# Editing a nanobody against a Listeria thioredoxin family protein

Target, a thioredoxin family protein from Listeria: MEIWQKTQFEQQLAERRDFILYFYTPTCGVCQLAGQLIEFVEAAQPERHFAKADLNFFPDVAEQHHIRSVPALLKYQNGQLQKISYELNNVTSIFEFVTAD

Starting nanobody, numbered sequentially along its chain: QVQLVESGGGLVQAGGSLRLSCAASGSKLDKTDAGWYRQAPGKQRELVAAIFPGDETFYADSVKGRFTLSRDNAKNTVYLQMNSLKPEDTAVYYCNVEEGRHYWGQGTQVTVSS

The predicted pose of the binder on its target:
């Protein structure tokens, strides 16, 4: 997964892009596993744009969207947040979240 | 260059078993993330099972308890044991290895008749 800074995220919003964004923090013990499972799903979804970002650098996004914890997976369509998942220890749940349009 | 060759597919009746093999060359599987994917006609390719270097395994909900992923490091091969097969398991099965990038085999057809 590509690692985003805030400027890349803002550019994607400005361009009204579709993307899947994974939020983690360096102190999150289960985030490594969640990230690995998301990468297996990414491999089956080459037409979708996946990225990850450290939520510590996105306090405005966390506040505005009421992100409760990490790991968190966000789906954007046309630059608009559609849904958030915290069920990131099950590959079927991740796949269904990513592929439900 | 990494090459993956899947084998073991075929036609089987519902309730039957098959064992898929993925033989790798150009990479050592004991240090890589590996997985099995499947794609049915008109559907997206989906992850079936994954194995990490520590031999921790993960399965799609639809196959838990029926499929078992294993690795034989001496043969540099990953196996998928498929038991209690159902018609909905009919698909082309693909092996995948992640080593800097994702490598795919050509696939092996599994057909489960009722």
């Amino acid at each position: 997964m590509e690692i985003w800074q805030k400027t890349q995220f803002e550019q994607q919003l400005a361009e009204r892009r579709d993307f899947i964004l994974y939020f983690y923090t360096p102190t999150c013990g289960v985030c490594q596993l969640a990230g690995q499972l998301i990468e297996f799903v990414e491999a089956a979804q080459p037409e979708r744009h996946f990225a990850k970002a450290d939520l510590n650098f996105f306090p405005d996004v966390a506040e505005q969207h009421h992100i409760r914890s990490v790991p968190a997976l966000l789906k954007y369509q046309n630059g608009q947040l559609q849904k958030i998942s915290y069920e990131l220890n099950n590959v079927t749940s991740i796949f269904e979240f990513v592929t439900a349009d | 260059q990494v090459q993956l060759v899947e084998s073991g597919g075929g036609l089987v009746q519902a309730g039957g078993s098959l064992r898929l093999s993925c033989a790798a060359s150009g990479s050592k599987l004991d240090k890589t993330d590996a997985g099995w994917y499947r794609q049915a006609p008109g559907k997206q390719r989906e992850l079936v099972a994954a194995i990490f270097p520590g031999d921790e395994t993960f399965y799609a909900d639809s196959v838990k308890g029926r499929f078992t992923l294993s690795r034989d490091n001496a043969k540099n091969t990953v196996y998928l044991q498929m038991n209690s097969l159902k018609p909905e398991d009919t698909a082309v099965y693909y092996c995948n290895v992640e080593e800097g990038r994702h490598y795919w085999g050509q696939g092996t057809q599994v057909t489960v008749s009722s």

All structures and binding outcomes here come from computation, not from experiments.

## Round 1

What happens if the nanobody's Ala34 to Leu and Gly35 to Asp in CDR1 are combined with Ala50 to Glu in CDR2?

Result: Predicted binding is greatly reduced, and the starting design stays. Ala50 originally rests against target Phe40, which the other two residues only graze. The variant cannot be placed reliably, so its contacts are unknown. Larger side chains, two of them charged, may crowd that nonpolar ring.

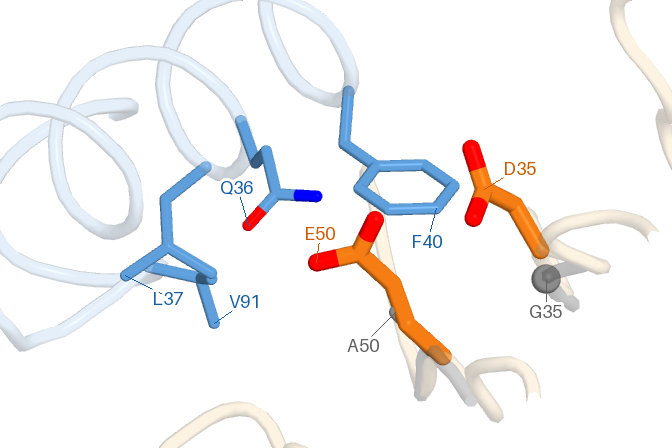
Ala50 to Glu and Gly35 to Asp are overlaid on the earlier pose near target Leu37 and Phe40, with old side chains gray, new ones orange and target residues blue. Throughout, dashed lines are the polar contacts of just the one model drawn; a bond that most other predictions lack is treated as absent in the text.

## Round 2

How do Phe52 to Tyr and Tyr59 to Phe, both in CDR2, affect the design?

Result: The pair is predicted to be very damaging and is dropped. Phe52 lies against target Gln36, Leu37 and Phe40, while Tyr59 just brushes target Val91. No dependable pose emerges. A hydroxyl at position 52 may suit this largely nonpolar patch poorly, but neither edit is tested alone.

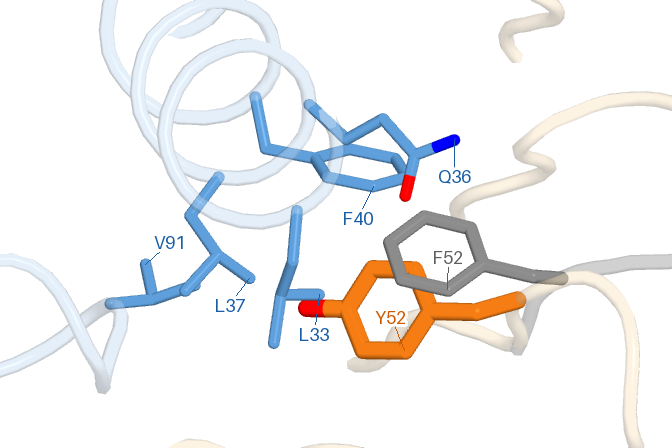
Phe52 to Tyr is shown with target Gln36, Leu37 and Phe40.

## Round 3

What follows from Asp33 to Lys in CDR1 with Phe52 to His?

Result: This is a far poorer predicted binder, and it is set aside. Both original residues touch target Phe40, and the variant's placement is uncertain. Lysine reverses the charge at position 33, while histidine offers a smaller, more polar ring at 52. Either could disturb the fit.

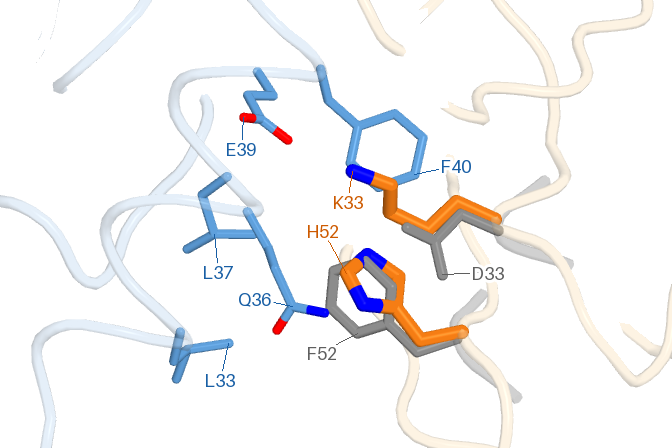
Phe52 to His and Asp33 to Lys are overlaid on the earlier pose beside target Gln36, Leu37 and Phe40.

## Round 4

How does the nanobody fare with Ala34 to Tyr, Ala50 to Met and Phe52 to Trp?

Result: The set is computed to be highly unfavorable and is discarded. All three positions start close to target Phe40, and all three grow. The variant has no trustworthy pose, but the outcome suggests that hydrophobic character cannot compensate for too much bulk here.

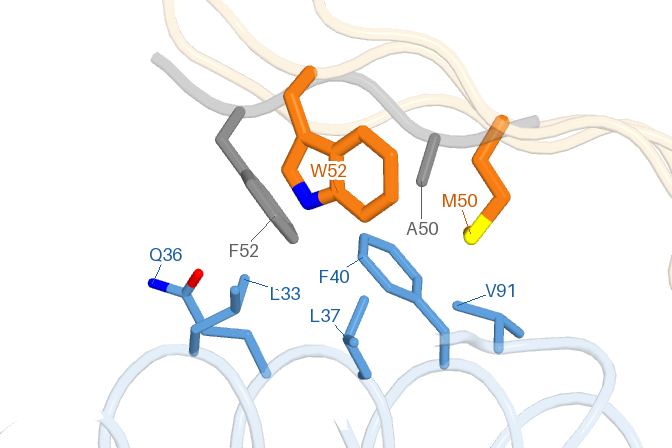
Phe52 to Trp and Ala50 to Met appear with target Leu37, Phe40 and Val91.

## Round 5

What is the effect of Asp33 to Asn together with His102 to Ser in CDR3?

Result: The pair is expected to reduce affinity sharply, so the starting design stays. Asp33 meets target Phe40, and His102 meets target Ala43. Asparagine removes a charge with little change in shape, and serine removes a ring. With no reliable model of the new complex, the contacts do not explain the drop.

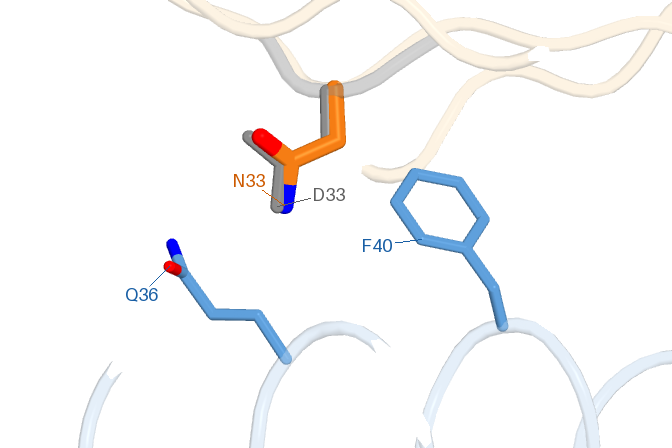
Asp33 to Asn is overlaid on the earlier pose near target Gln36 and Phe40.

## Round 6

What do Phe58 to Tyr and Tyr59 to Lys do in CDR2?

Result: Predicted binding is much reduced, and neither edit is kept. Phe58 sits against target Leu33 and Leu37, whose side chains cannot hydrogen bond to a hydroxyl. Lysine also brings a charge near target Val91. Added polarity is a plausible cause, though the variant's pose is unresolved.

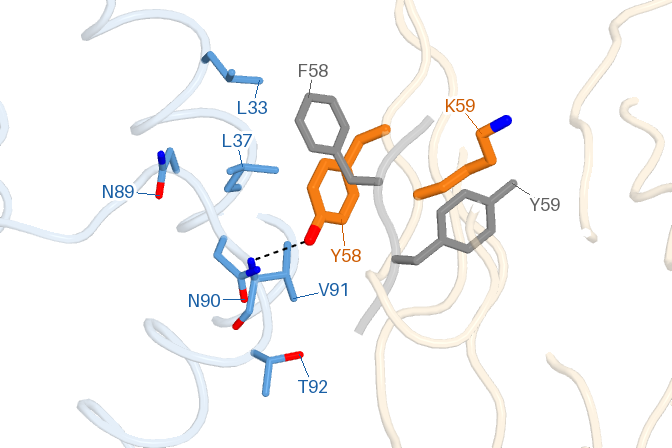
Phe58 to Tyr and Tyr59 to Lys are shown with target Leu33, Leu37 and Val91.

## Round 7

What if Phe52 to Tyr is paired with Phe58 to Tyr?

Result: The combination is predicted to be severely damaging and is not carried forward. The two phenylalanines together cover target Leu33, Gln36, Leu37 and Phe40. Although no firm pose is found, the only chemical difference is two hydroxyls, suggesting that at least one is costly to fit or bury.

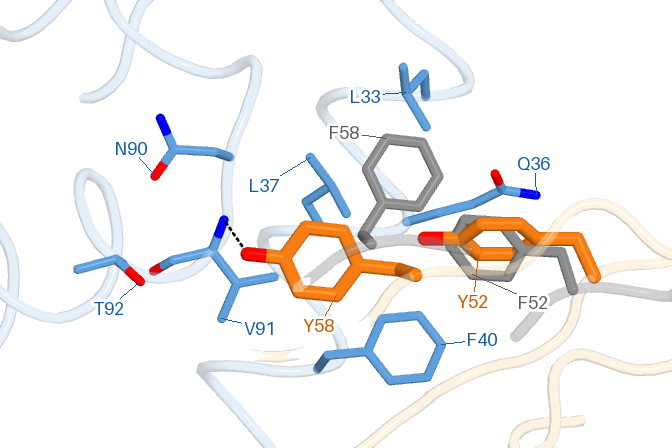
Phe52 to Tyr and Phe58 to Tyr appear beside target Leu33, Gln36, Leu37 and Phe40.

## Round 8

How does Asp33 to Asn fare alongside Gly54 to Ser in CDR2?

Result: The variant is a much poorer predicted binder, leaving the starting design in place. Asp33 touches target Phe40, while Gly54 has no lasting contact. The new complex cannot be modelled with confidence. Losing glycine might restrict the loop's shape, but the contacts offer no explanation.

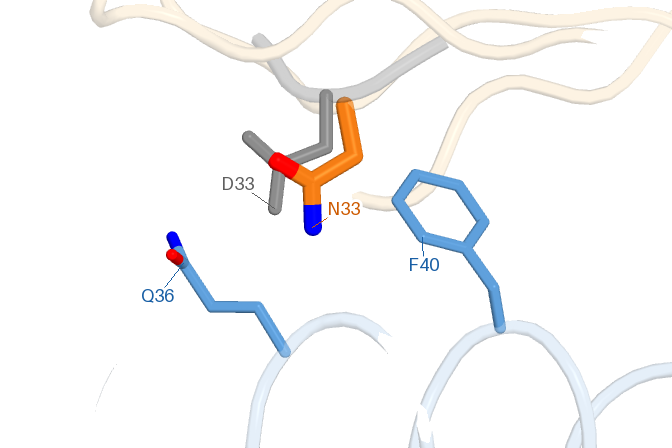
Asp33 to Asn is superimposed on the earlier pose with target Gln36 and Phe40.

## Round 9

What comes of Phe58 to Ile with Glu98 to Met in CDR3?

Result: Predicted binding is improved, and both edits enter the best design so far. Where Phe58 touches target Leu33 and Leu37, Ile58 touches target Leu37 and Phe40. Position 98 has no consistent contact before or after. In the nanobody framework, Tyr37 gains contact with target Ala43, and Gln44 with target Thr99. The compact, branched isoleucine may let the surfaces settle together, although removing the charge of Glu98 could also contribute.

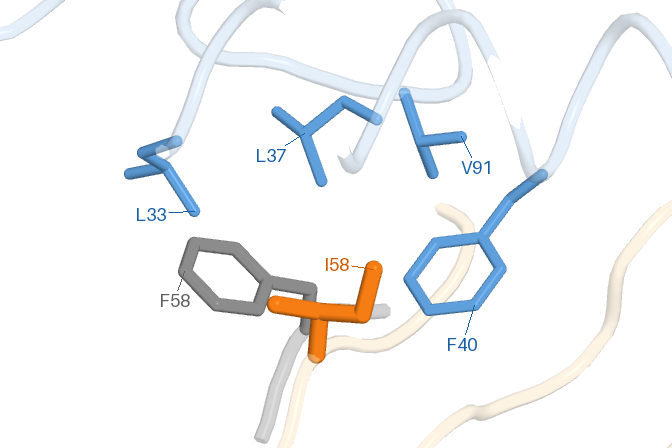
Phe58 to Ile is shown with target Leu33, Leu37, Phe40 and Val91.

## Round 10

How do Phe52 to His, Ile58 to Leu and His102 to Ala compare with the best design so far?

Result: They are computed to be strongly unfavorable, and the round 9 design stays. In that design, Phe52 meets target Leu33, Gln36 and Phe40, Ile58 meets target Leu37 and Phe40, and His102 meets target Ala43. The variant has no dependable pose. Altering polarity, branching and size at once may loosen these contacts.

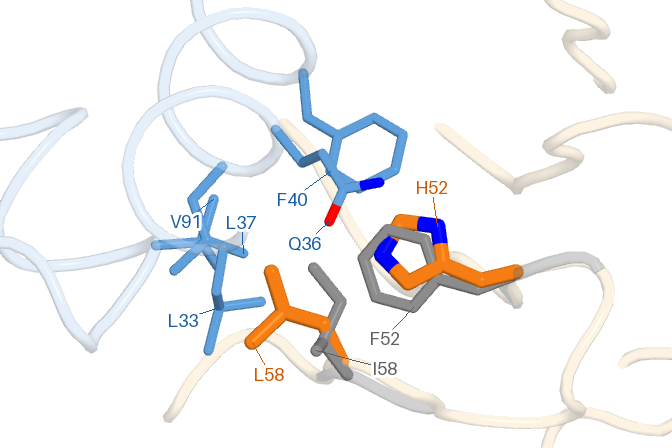
Phe52 to His and Ile58 to Leu are overlaid on the earlier pose near target Leu33, Leu37 and Phe40.

## Round 11

What happens with Asp33 to Ile and Ile58 to Thr?

Result: These edits are expected to reduce affinity greatly and are dropped. Both original residues contact target Phe40, and the variant's position is uncertain. Threonine keeps isoleucine's branching but is smaller and polar, perhaps a poor match for target Leu37. The new branching at position 33 could matter too.

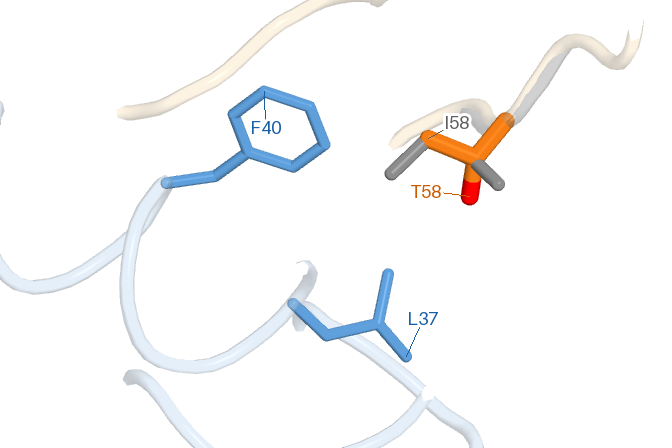
Ile58 to Thr is overlaid on the earlier pose beside target Leu37 and Phe40.

## Round 12

How does CDR2 respond to Phe52 to Pro, Ile58 to Arg and Tyr59 to Leu?

Result: Predicted binding is drastically reduced, so none is kept. No reliable pose is available. Proline removes the ring beside target Phe40 and constrains the backbone, arginine puts a charge where Ile58 meets target Leu37, and leucine replaces a residue that skims target Val91. The first two seem the likelier problems.

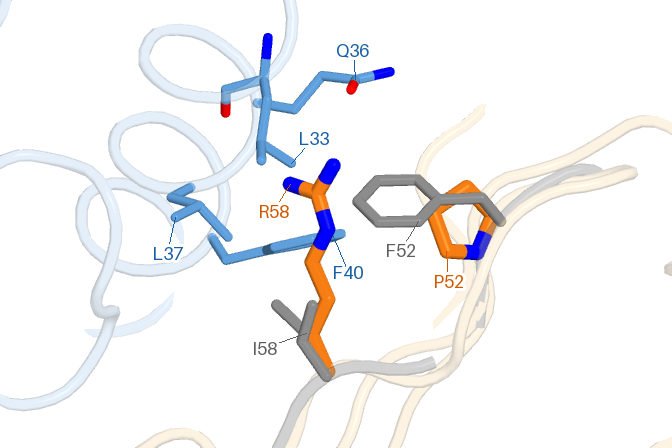
Ile58 to Arg and Phe52 to Pro are superimposed on the earlier pose with target Leu33, Leu37 and Phe40.

## Round 13

What is the effect of Phe52 to Gln with Ile58 to Ser?

Result: The pair gives a far poorer predicted binder and is discarded. Two hydrophobic residues that cover target Leu33, Leu37 and Phe40 become polar. The variant cannot be positioned with confidence, plausibly because less nonpolar surface is left to bury against that patch.

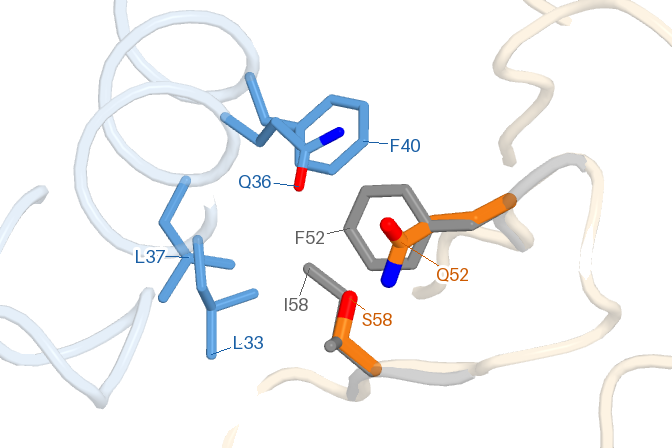
Phe52 to Gln and Ile58 to Ser are overlaid on the earlier pose near target Leu33, Leu37 and Phe40.

## Round 14

What follows from Tyr59 to Asn with His102 to Tyr?

Result: The edits are predicted to be highly damaging, and the round 9 design stays. Asn59 grazes target Val91, as Tyr59 does. Tyr102 keeps histidine's contact with target Ala43, adds contact with target Glu42, and hydrogen bonds to that glutamate and the backbone of target Glu39. These contacts do not explain the loss, and they show that extra hydrogen bonds need not mean better predicted binding.

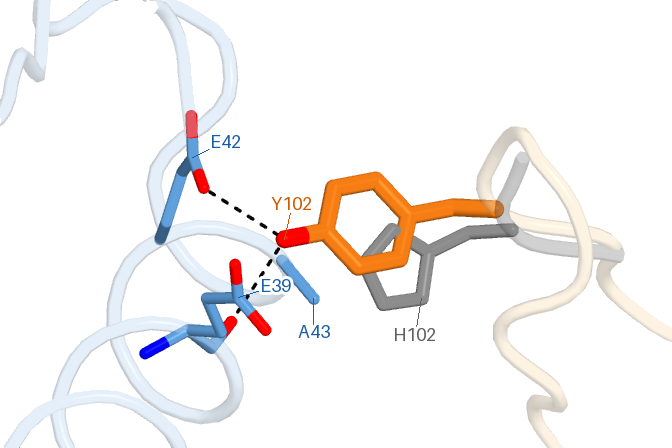
His102 to Tyr is shown with target Glu39, Glu42 and Ala43.

## Round 15

How does the design fare with Phe52 to Trp and Ile58 to Leu?

Result: This pair is computed to be very unfavorable and is set aside. Both original residues lie against target Phe40, and the variant yields no trustworthy pose. Both replacements are hydrophobic, so the larger ring or the shifted branch point may be a poor fit in shape.

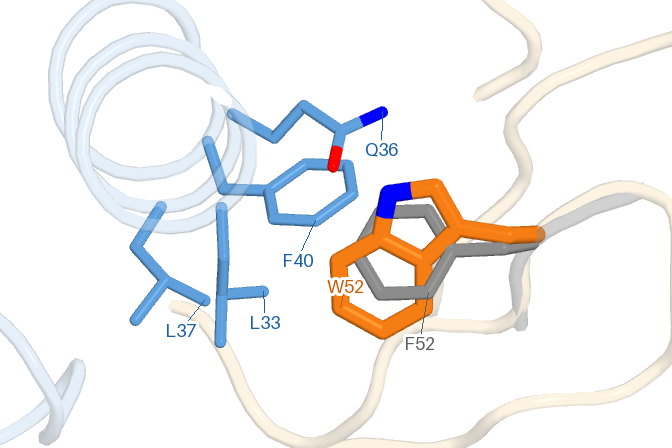
Phe52 to Trp is overlaid on the earlier pose beside target Leu33, Gln36 and Phe40.

## Round 16

What do Thr32 to Asn in CDR1 and Asp55 to Gly in CDR2 do?

Result: They are expected to enhance affinity, and both join the best design so far. Neither position has a persistent target contact before or after, so contacts do not explain the gain. Asparagine and glycine both suit turns and may help the loops take their bound shapes.

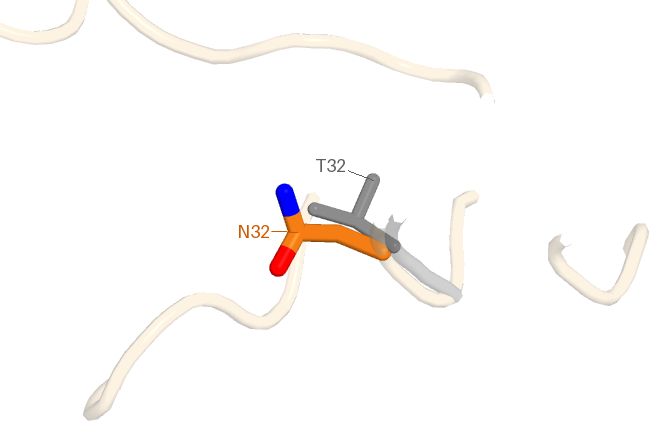
Thr32 to Asn is shown, with no target residue close enough to draw.

## Round 17

What happens with Asp33 to Asn, Glu56 to Gly in CDR2 and His102 to Ser?

Result: The set is predicted to be advantageous, and all three edits are kept. Asn33 retains the contact with target Phe40, Ser102 only brushes target Ala43 where histidine rested against it, and position 56 still has no regular contact. Nanobody Tyr37 picks up contact with target Phe40, and nanobody Met98 now reaches target Glu39 and Phe40. Losing two negative charges may ease the approach to a helix bearing glutamates, but no edit is isolated. The same edits at 33 and 102 fare badly in round 5, so their effect appears to depend on the surrounding sequence.

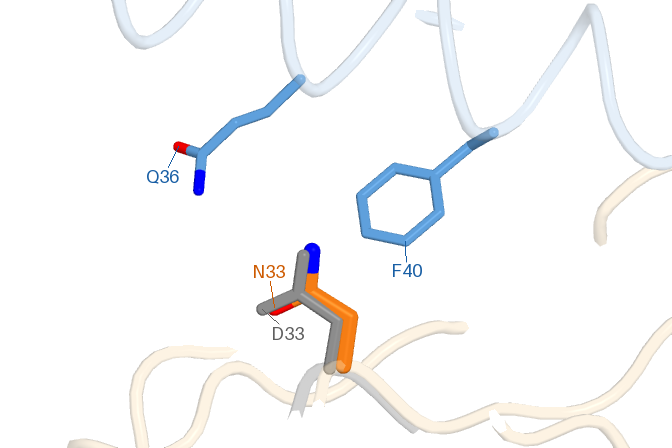
Asp33 to Asn is shown with target Gln36 and Phe40.

## The final design

The best design overall carries the edits from rounds 9, 16 and 17. It is a far better predicted binder than the start, with a confidently modelled interface.

Final sequence: QVQLVESGGGLVQAGGSLRLSCAASGSKLDKNNAGWYRQAPGKQRELVAAIFPGGGTIYADSVKGRFTLSRDNAKNTVYLQMNSLKPEDTAVYYCNVMEGRSYWGQGTQVTVSS

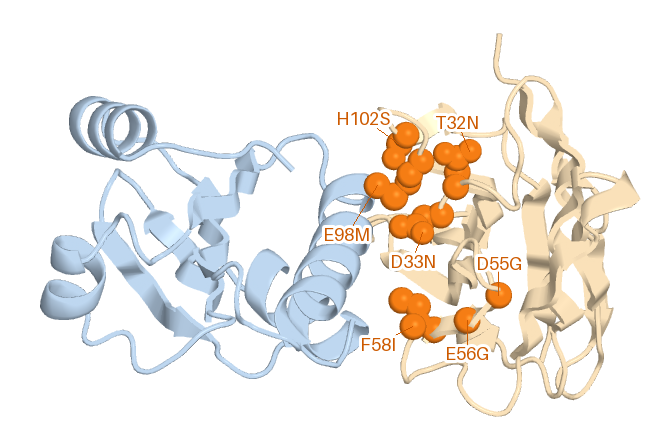
The final complex is shown with the target pale blue, the nanobody pale orange and the side chains that differ from the start as orange spheres.

## What this target wants from a binder

The predictions favor a close, mostly nonpolar fit around target Phe40, which nanobody Asn33, Tyr37, Leu47, Ala50, Phe52, Ile58 and Met98 all touch. They favor phenylalanine at nanobody position 52, reaching target Leu33 and Gln36, and isoleucine at 58, reaching target Leu37 and Val91. Small residues at 34, 35 and 50 appear to leave the necessary room.

The unedited framework supplies the modelled hydrogen bonds: Tyr37 to the backbone of target Phe40, Gln44 to target Gln45, and Asp61 to target Asn90 and Thr92. Nanobody Glu46 and Trp104 extend the contact to target Phe95 and Ala43, respectively.

In the loops, the predictions favor fewer acidic residues, as each improving round removes at least one, though that alone does not ensure a gain. They disfavor extra bulk around target Phe40, polar or charged residues at nanobody positions 52 and 58, and every tested variant that replaces Phe52 or Tyr59. Since all edits come in groups, these preferences are inferences from combinations.